# Swaps in a minibinder against a DUF3307 domain-containing protein

The target is a DUF3307 domain-containing protein from Micromonosporaceae.

Target sequence: MTAEQLTVQATFGVALLALLIGHQLGDHIAQTDRQAEHKAGAGWTGAKAMAGHLIGYHVTAAVVLAGTAYTLALPLSATGLAAGFGFSVVTHAILDRRRPVARLLRLTRSPAFVEQTSPVCGMYVADQALHWLALLVSALLIARL

Starting binder sequence: SDEKFLKLFFRAIEKGDVAAMWAAAFGAMIPEDDPEFRERYIKRLENGEDSAEILKEGIEYFA

The predicted pose of the binder on its target:
Amino acid sequence: MTAEQLTVQATFGVALLALLIGHQLGDHIAQTDRQAEHKAGAGWTGAKAMAGHLIGYHVTAAVVLAGTAYTLALPLSATGLAAGFGFSVVTHAILDRRRPVARLLRLTRSPAFVEQTSPVCGMYVADQALHWLALLVSALLIARL
Amino acid sequence: SDEKFLKLFFRAIEKGDVAAMWAAAFGAMIPEDDPEFRERYIKRLENGEDSAEILKEGIEYFA
């Protein structure tokens, strides 16, 4: 295994962890109740709420990633960052607007989980799994490009 | 049409076109109830028009 291969693997791991931490901060602490309520909505109100959420989310993730990469002296390319964060914007907007998790759970024959609110909210947990999958792809783009 | 933005995004990666990547990203945020702007925006990306100008238009939509 070459030094370049080790660097790509290390960058992927750090990028994924930083994006996961940034995701938790961005979706669950930085997102306002107004943004959460309106971001899937129609018209200019929905567009502003979506843009506001995505800006706050990705600024948060960028700060976490930049701080971690700087501290560890990990190389980040402009192309990788553009691709990784761009993919995250596209997929996060789709997931938050379309909320495909309910349809997915019904198609996989998990309709009771859609309605569950105790001991955990099934819709929330499943939606987070889709967001985490998208962040995996973003981290791959960051590390490889 | 959300799948079109994903397709265009990956096409931009293949070309190394950073402006097109972000034009697709801003396009994904455009609400579906503005179909005239959204469809024109998508068509310009599909046709390979000036990526930097398309990105500028996408950013200005939210200004």

All structures and binding effects described here are computed rather than measured.

## M21→V + E32→W

Binder M21, in helix 2, rests against target A82 and A83, while E32, in a loop, forms a salt bridge with target R98. If the starting sequence acquires M21→V + E32→W, which way would binding move?

Result: Sharply downward, most likely. No reliable bound structure emerges. Valine has less reach than methionine and tryptophan cannot form the salt bridge, so either swap could be responsible.

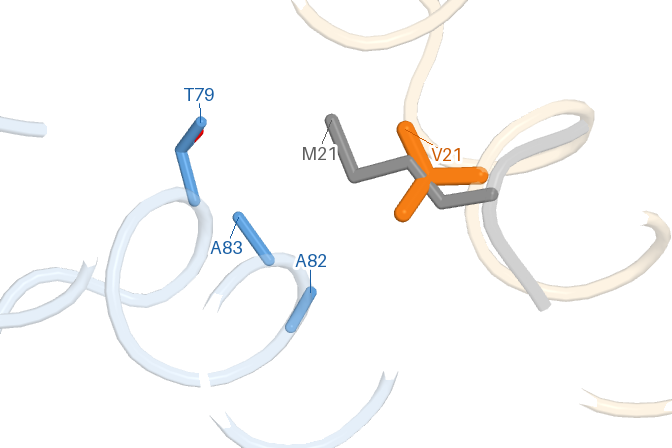
M21→V overlaid on the parent's pose near target T79, A82 and A83, with the old side chain gray, the new one orange and target residues blue. Dashes in these pictures mark polar contacts in a single prediction; the discussion ignores those that don't recur across predictions.

## F9→W

Binder F9, in helix 1, lies against target A83, G86 and F87. Does F9→W make the binder less effective?

Result: Yes, it is predicted to be far less effective. Its placement becomes uncertain. The small A83 and G86 probably leave a hollow that fits a phenyl ring but not the larger indole.

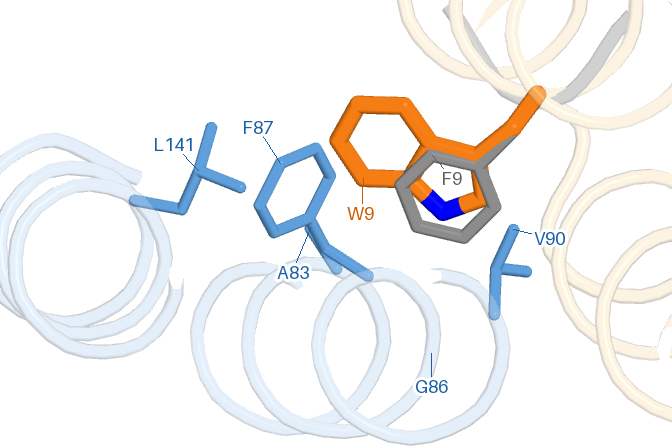
F9→W beside target A83, G86, F87, V90 and L141.

## M29→F

Binder M29, in helix 2, touches target L54 and V89, and its backbone hydrogen-bonds to R97. Does M29→F weaken or strengthen binding?

Result: It greatly weakens predicted binding, leaving no dependable pose. Flexible methionine can plausibly bend between these aliphatic side chains where a rigid ring cannot.

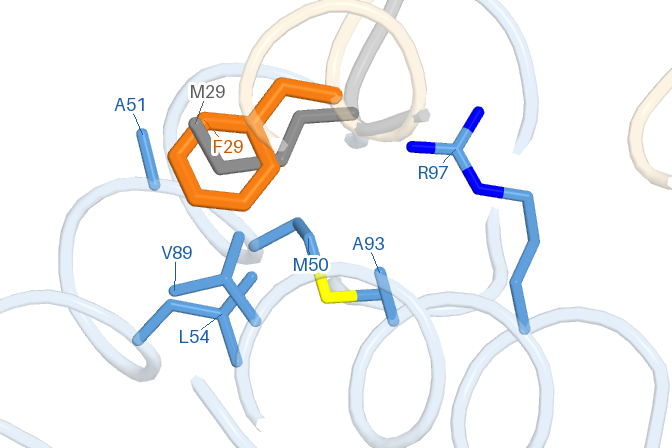
M29→F among target A51, L54, V89, A93 and R97.

## D33→E

The binder's loop residue D33 touches target A42 and hydrogen-bonds to the backbone of G43. Is binding preserved with D33→E?

Result: Preserved and improved, in the prediction. E33 keeps the hydrogen bond and now leans on G43, perhaps helped by its extra length. Elsewhere, binder V18 gains contact with target T79, while binder W22 loses its hydrogen bond to A82 and its packing with G86 and V89. This mutant becomes the parent sequence.

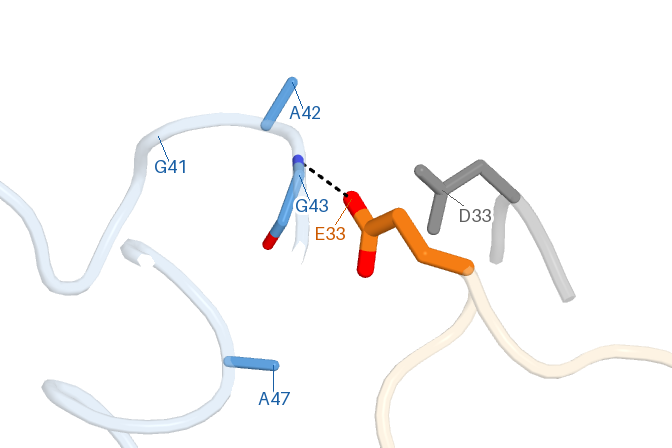
D33→E near target G41, A42, G43 and A47.

## V18→D

Binder V18, in helix 2, now sits against target T79. Is there any binding benefit from V18→D?

Result: None; it is a major predicted liability. The binder has no trustworthy placement. Burying a charge is costly unless hydrogen bonds compensate, and in this parent aspartate may be unable to make them.

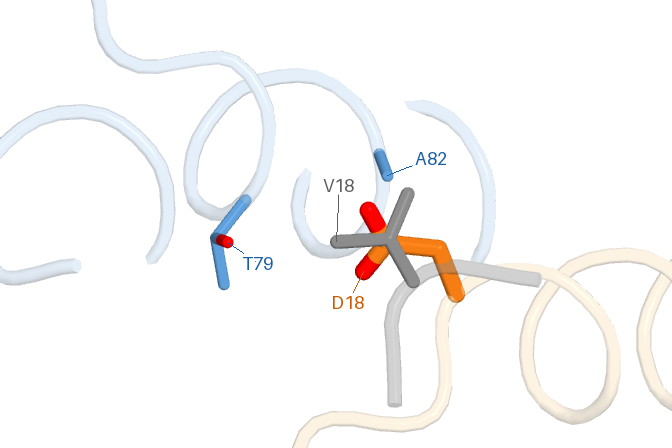
V18→D beside target T79 and A82.

## I13→V + V18→D

Binder I13, in helix 1, contacts target A83 and L141, and V18 contacts T79. For I13→V + V18→D, in which direction does binding change, if at all?

Result: Upward: computed binding improves. V13 only grazes target A83 and L145, while D18 hydrogen-bonds to the side chain and backbone of T79 and nestles against T79 and A82. Since V18→D alone does badly, its value depends on I13→V. The smaller valine may let aspartate settle into hydrogen-bonding position. Both swaps join the parent sequence.

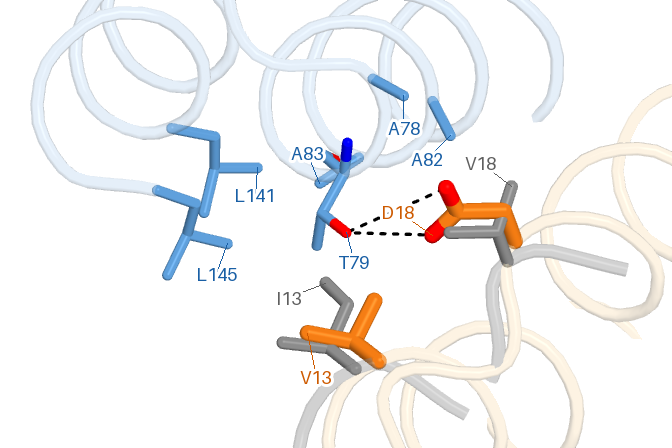
I13→V + V18→D near target T79, A82, A83, L141 and L145.

## R38→Y + G48→D

Binder R38, in helix 3, lies near the similarly charged target R97. Binder G48, in a loop, has no lasting target contact. Where would R38→Y + G48→D take binding?

Result: Steeply downward, most likely. Neither new residue engages the target. Binder D2 gains packing with target R98, but M29, E32 and E33 lose contact with target I55, R97 and W44, respectively. Loop glycines often adopt shapes that other residues resist, so G48→D may strain the fold, though it is not tested alone.

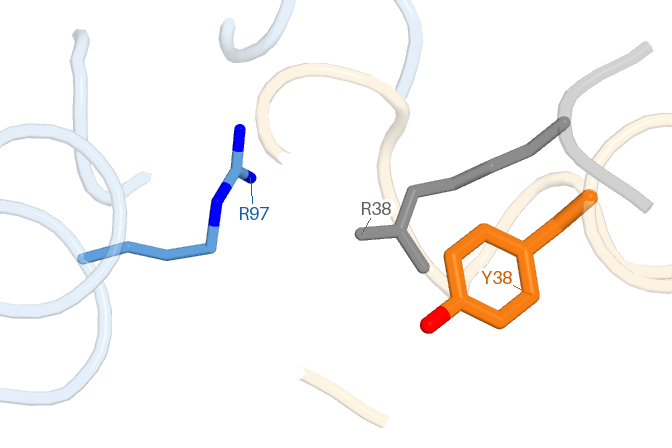
R38→Y, one swap of this pair, near target R97.

## R38→Y + E60→D

Binder R38 still lies near target R97, while E60, in helix 4, makes no regular target contact. Does R38→Y + E60→D render the binder less effective?

Result: No, it is predicted to be more effective. Neither Y38 nor D60 holds onto the target, and binder E32, E33 and F62 lose packing with target R97, W44 and I55, respectively. Relief of repulsion from R97 could explain the gain, but neither swap is isolated, and the previous mutant shows that R38→Y guarantees nothing. The parent sequence takes both swaps.

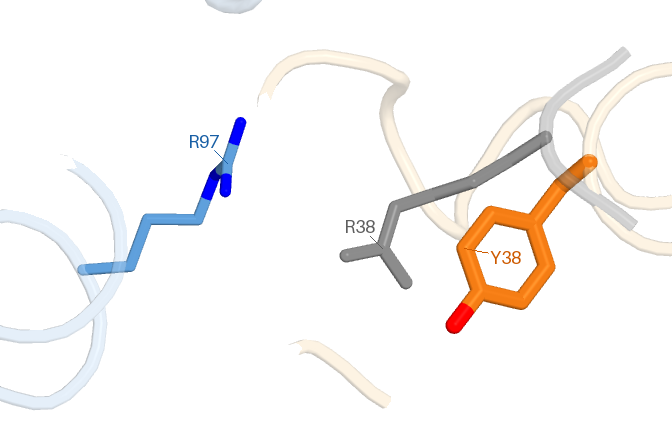
R38→Y, which here accompanies E60→D, near target R97.

## F5→L + A25→L

Binder F5, in helix 1, has no persistent target contact, while A25, in helix 2, sits against target G86 and V89. Does F5→L + A25→L strengthen or weaken binding?

Result: It weakens modelled binding severely, with no credible complex. Alanine facing glycine lets helices approach closely, and leucine could wedge them apart. F5→L might also disturb the binder's own packing.

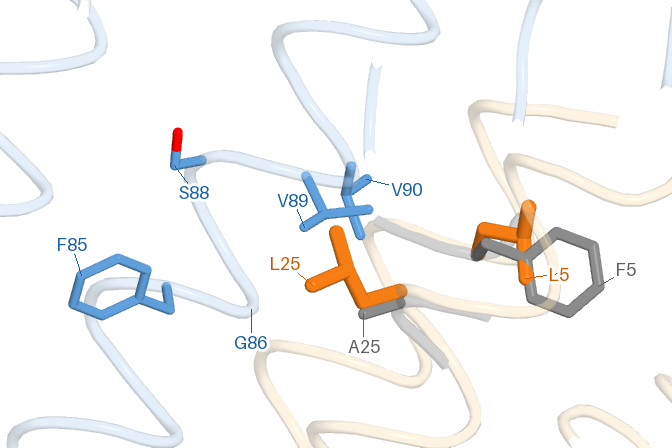
F5→L + A25→L overlaid on the parent's pose near target F85, G86, V89 and V90.

## E33→Q + Y61→Q

Binder E33 now just brushes target G43, and Y61, in helix 4, lies against target W44. Does binding survive E33→Q + Y61→Q?

Result: No, predicted binding is much reduced, and the pose is unresolved. The pair removes a charge and an aromatic ring from around G43 and W44, and either loss could matter.

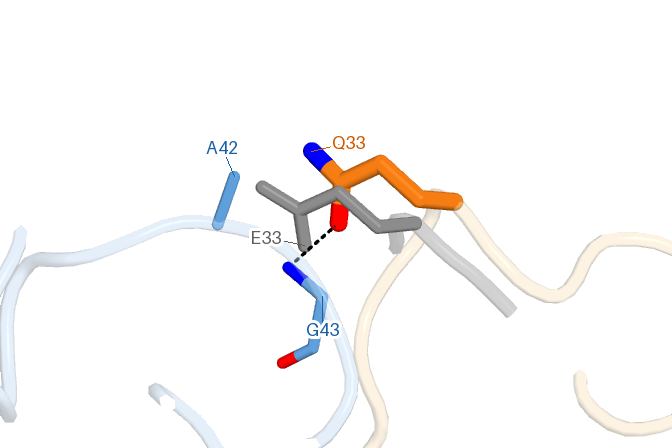
E33→Q, one swap of this pair, near target A42 and G43.

## F9→S

Binder F9 still covers target A83, G86 and F87. Does F9→S bring any benefit?

Result: None; the predicted penalty is large. S9 only skims target F87 and V90. Binder M21 shifts from target A82 to G86, and binder P31 and F62 pick up G43 and A47, respectively. Serine probably underfills the hydrophobic hollow that tryptophan seems to overfill.

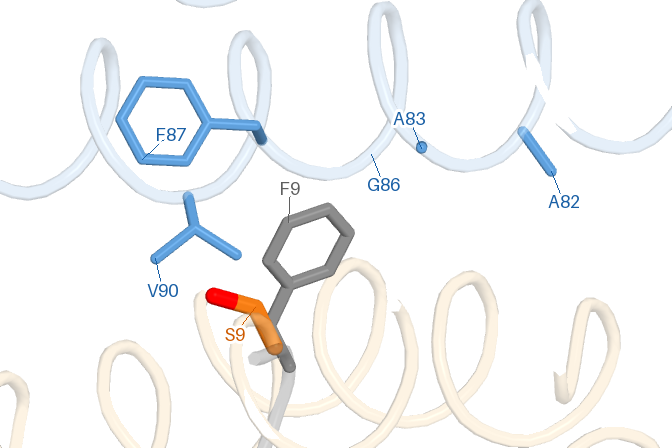
F9→S beside target A83, G86, F87 and V90.

## D2→P + E32→Q

Binder D2, in helix 1, touches target I94 and forms salt bridges with R97 and R98. E32 has only marginal contact with R98. What direction does binding take with D2→P + E32→Q?

Result: Downward: computed binding deteriorates greatly, and no convincing pose remains. Both swaps remove negative charge near the target's arginines, a likely cause, though their shares cannot be separated.

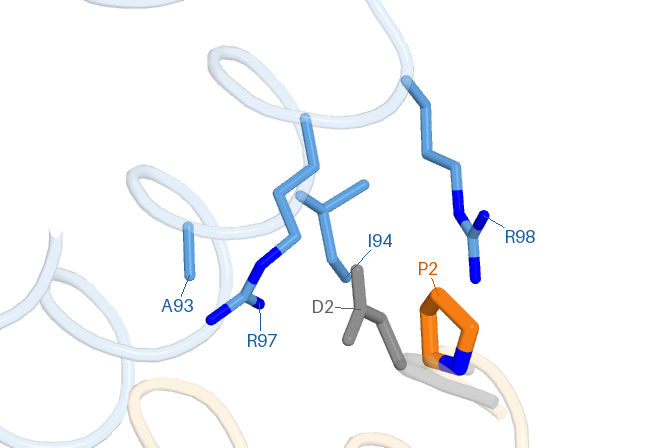
D2→P from this pair, overlaid on the parent's pose near target I94, R97 and R98.

## F9→V + A28→Q

Binder F9 lies over target A83, G86 and F87. A28, in helix 2, touches target V90 and hydrogen-bonds through its backbone to R97. Were the parent to acquire F9→V + A28→Q, how would binding move?

Result: Far downward, most likely. The bound arrangement is uncertain. Valine may leave the hollow partly empty, glutamine may crowd V90, or both.

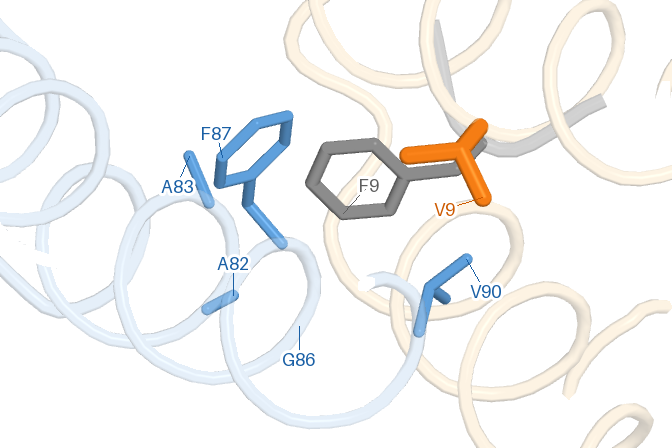
F9→V from this pair, overlaid on the parent's pose near target A83, G86, F87 and V90.

## E32→A

The binder's loop residue E32 only grazes target R98. Does E32→A leave the binder less effective?

Result: Yes, much less effective in the prediction. A32 makes no stable target contact. So light a lost contact hardly explains the drop, but glutamate may attract the target's arginines from a distance, which would also fit the poor mutants containing W32 and Q32.

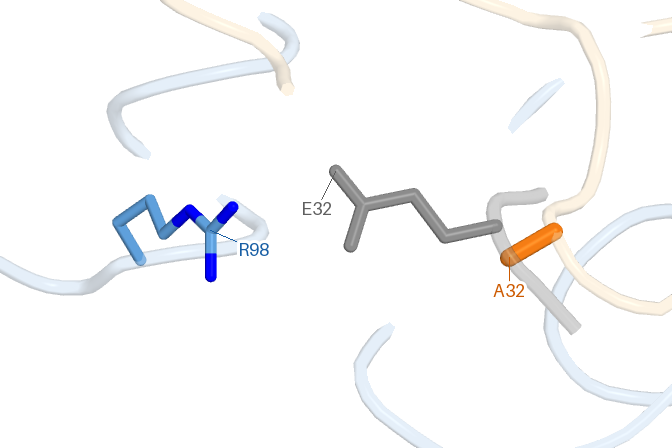
E32→A near target R98.

## D18→V + Y41→F

Binder D18 hydrogen-bonds to target T79 and rests against T79 and A82. Y41, in helix 3, has no steady partner on the target. Is binding weakened or strengthened by D18→V + Y41→F?

Result: Predicted binding is greatly weakened, and the binder cannot be placed reliably. Valine cannot replace aspartate's hydrogen bond, which may matter now that position 13 is smaller. Losing the Y41 hydroxyl could also contribute.

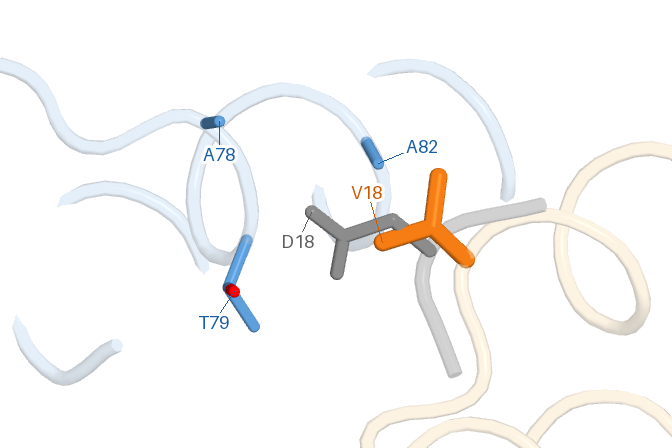
D18→V, one swap of this pair, beside target A78, T79 and A82.

## P31→T

The binder's loop residue P31 sits against target A47. Is binding maintained with P31→T?

Result: No, it is predicted to be reduced. T31 touches target R97 instead. Proline's rigidity probably helps position the loop and its acidic residues.

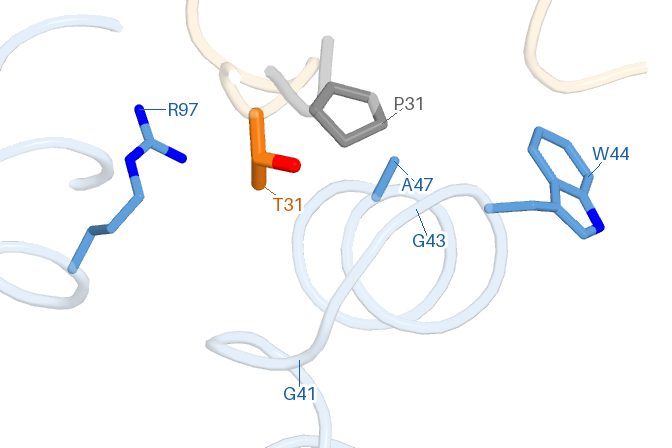
P31→T near target G43, W44, A47 and R97.

## K4→E

Binder K4, in helix 1, makes no sustained target contact. Is anything gained from K4→E?

Result: Yes, there is a predicted benefit. E4 also stays clear of the target. Binder E33 gains contact with target W44, while binder M29 loses A51 and Y61 loses W44. These shifts do not clearly explain the gain. Negative charge may stabilize the start of the helix or suit the target's arginines. This mutant becomes the parent sequence.

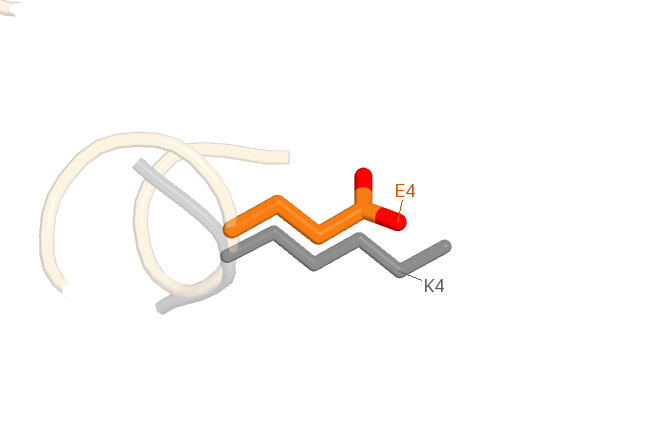
K4→E, with no target residue close enough to be drawn.

## E33→I + D34→E

In the binder's loop, E33 touches target G43 and W44, and D34 also touches W44. Which way, if any, does binding go with E33→I + D34→E?

Result: Downward: modelled binding deteriorates sharply, without a dependable pose. Isoleucine puts a branched, nonpolar group where acidic residues have served, and a longer residue 34 may fit W44 poorly. Neither swap is tested alone.

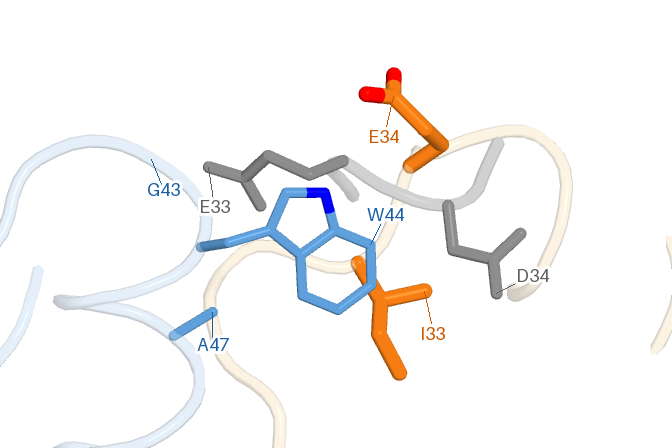
E33→I + D34→E overlaid on the parent's pose near target G43, W44 and A47.

## The best design and what the target wants

The best design carries K4→E + I13→V + V18→D + D33→E + R38→Y + E60→D. Its predicted binding is far better than the start's, and its interface is modelled with confidence.

Final binder sequence: SDEEFLKLFFRAVEKGDDAAMWAAAFGAMIPEEDPEFYERYIKRLENGEDSAEILKEGIDYFA

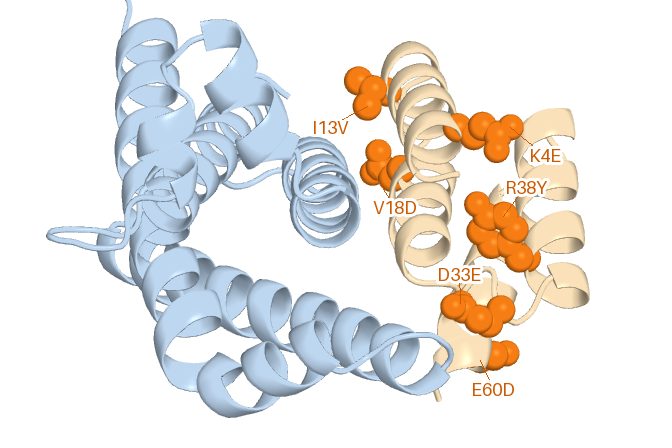
The whole final complex, with the target pale blue, the binder pale orange and side chains that differ from the start as orange spheres.

The predictions favor closely fitted hydrophobic side chains along the target helix from A82 to V90. Binder L6, F9, F10, M21, W22, A25, A28 and M29 cover this surface, with M29 also reaching target L54 and I55, and F62 resting on A51. Phenylalanine at 9 and methionine at 29 beat every replacement tried. Small residues appear to suit 25 and 28, although that evidence comes from paired swaps.

Around this core, the predictions favor acidic binder residues: D2 paired with target R97, E32 in the loop, and E33 and D34 by W44, alongside a rigid P31. D18 hydrogen-bonds to target T79, but helps only when accompanied by V13. Without direct contact, E4 is favored, as is Y38 together with D60.

The predictions argue against resizing F9, putting a ring at 29, replacing P31 or removing the charge at 32. Less certainly, they discourage added bulk at 25 or 28, losing the charge at 2 or 33, and replacing the binder's loop glycine G48.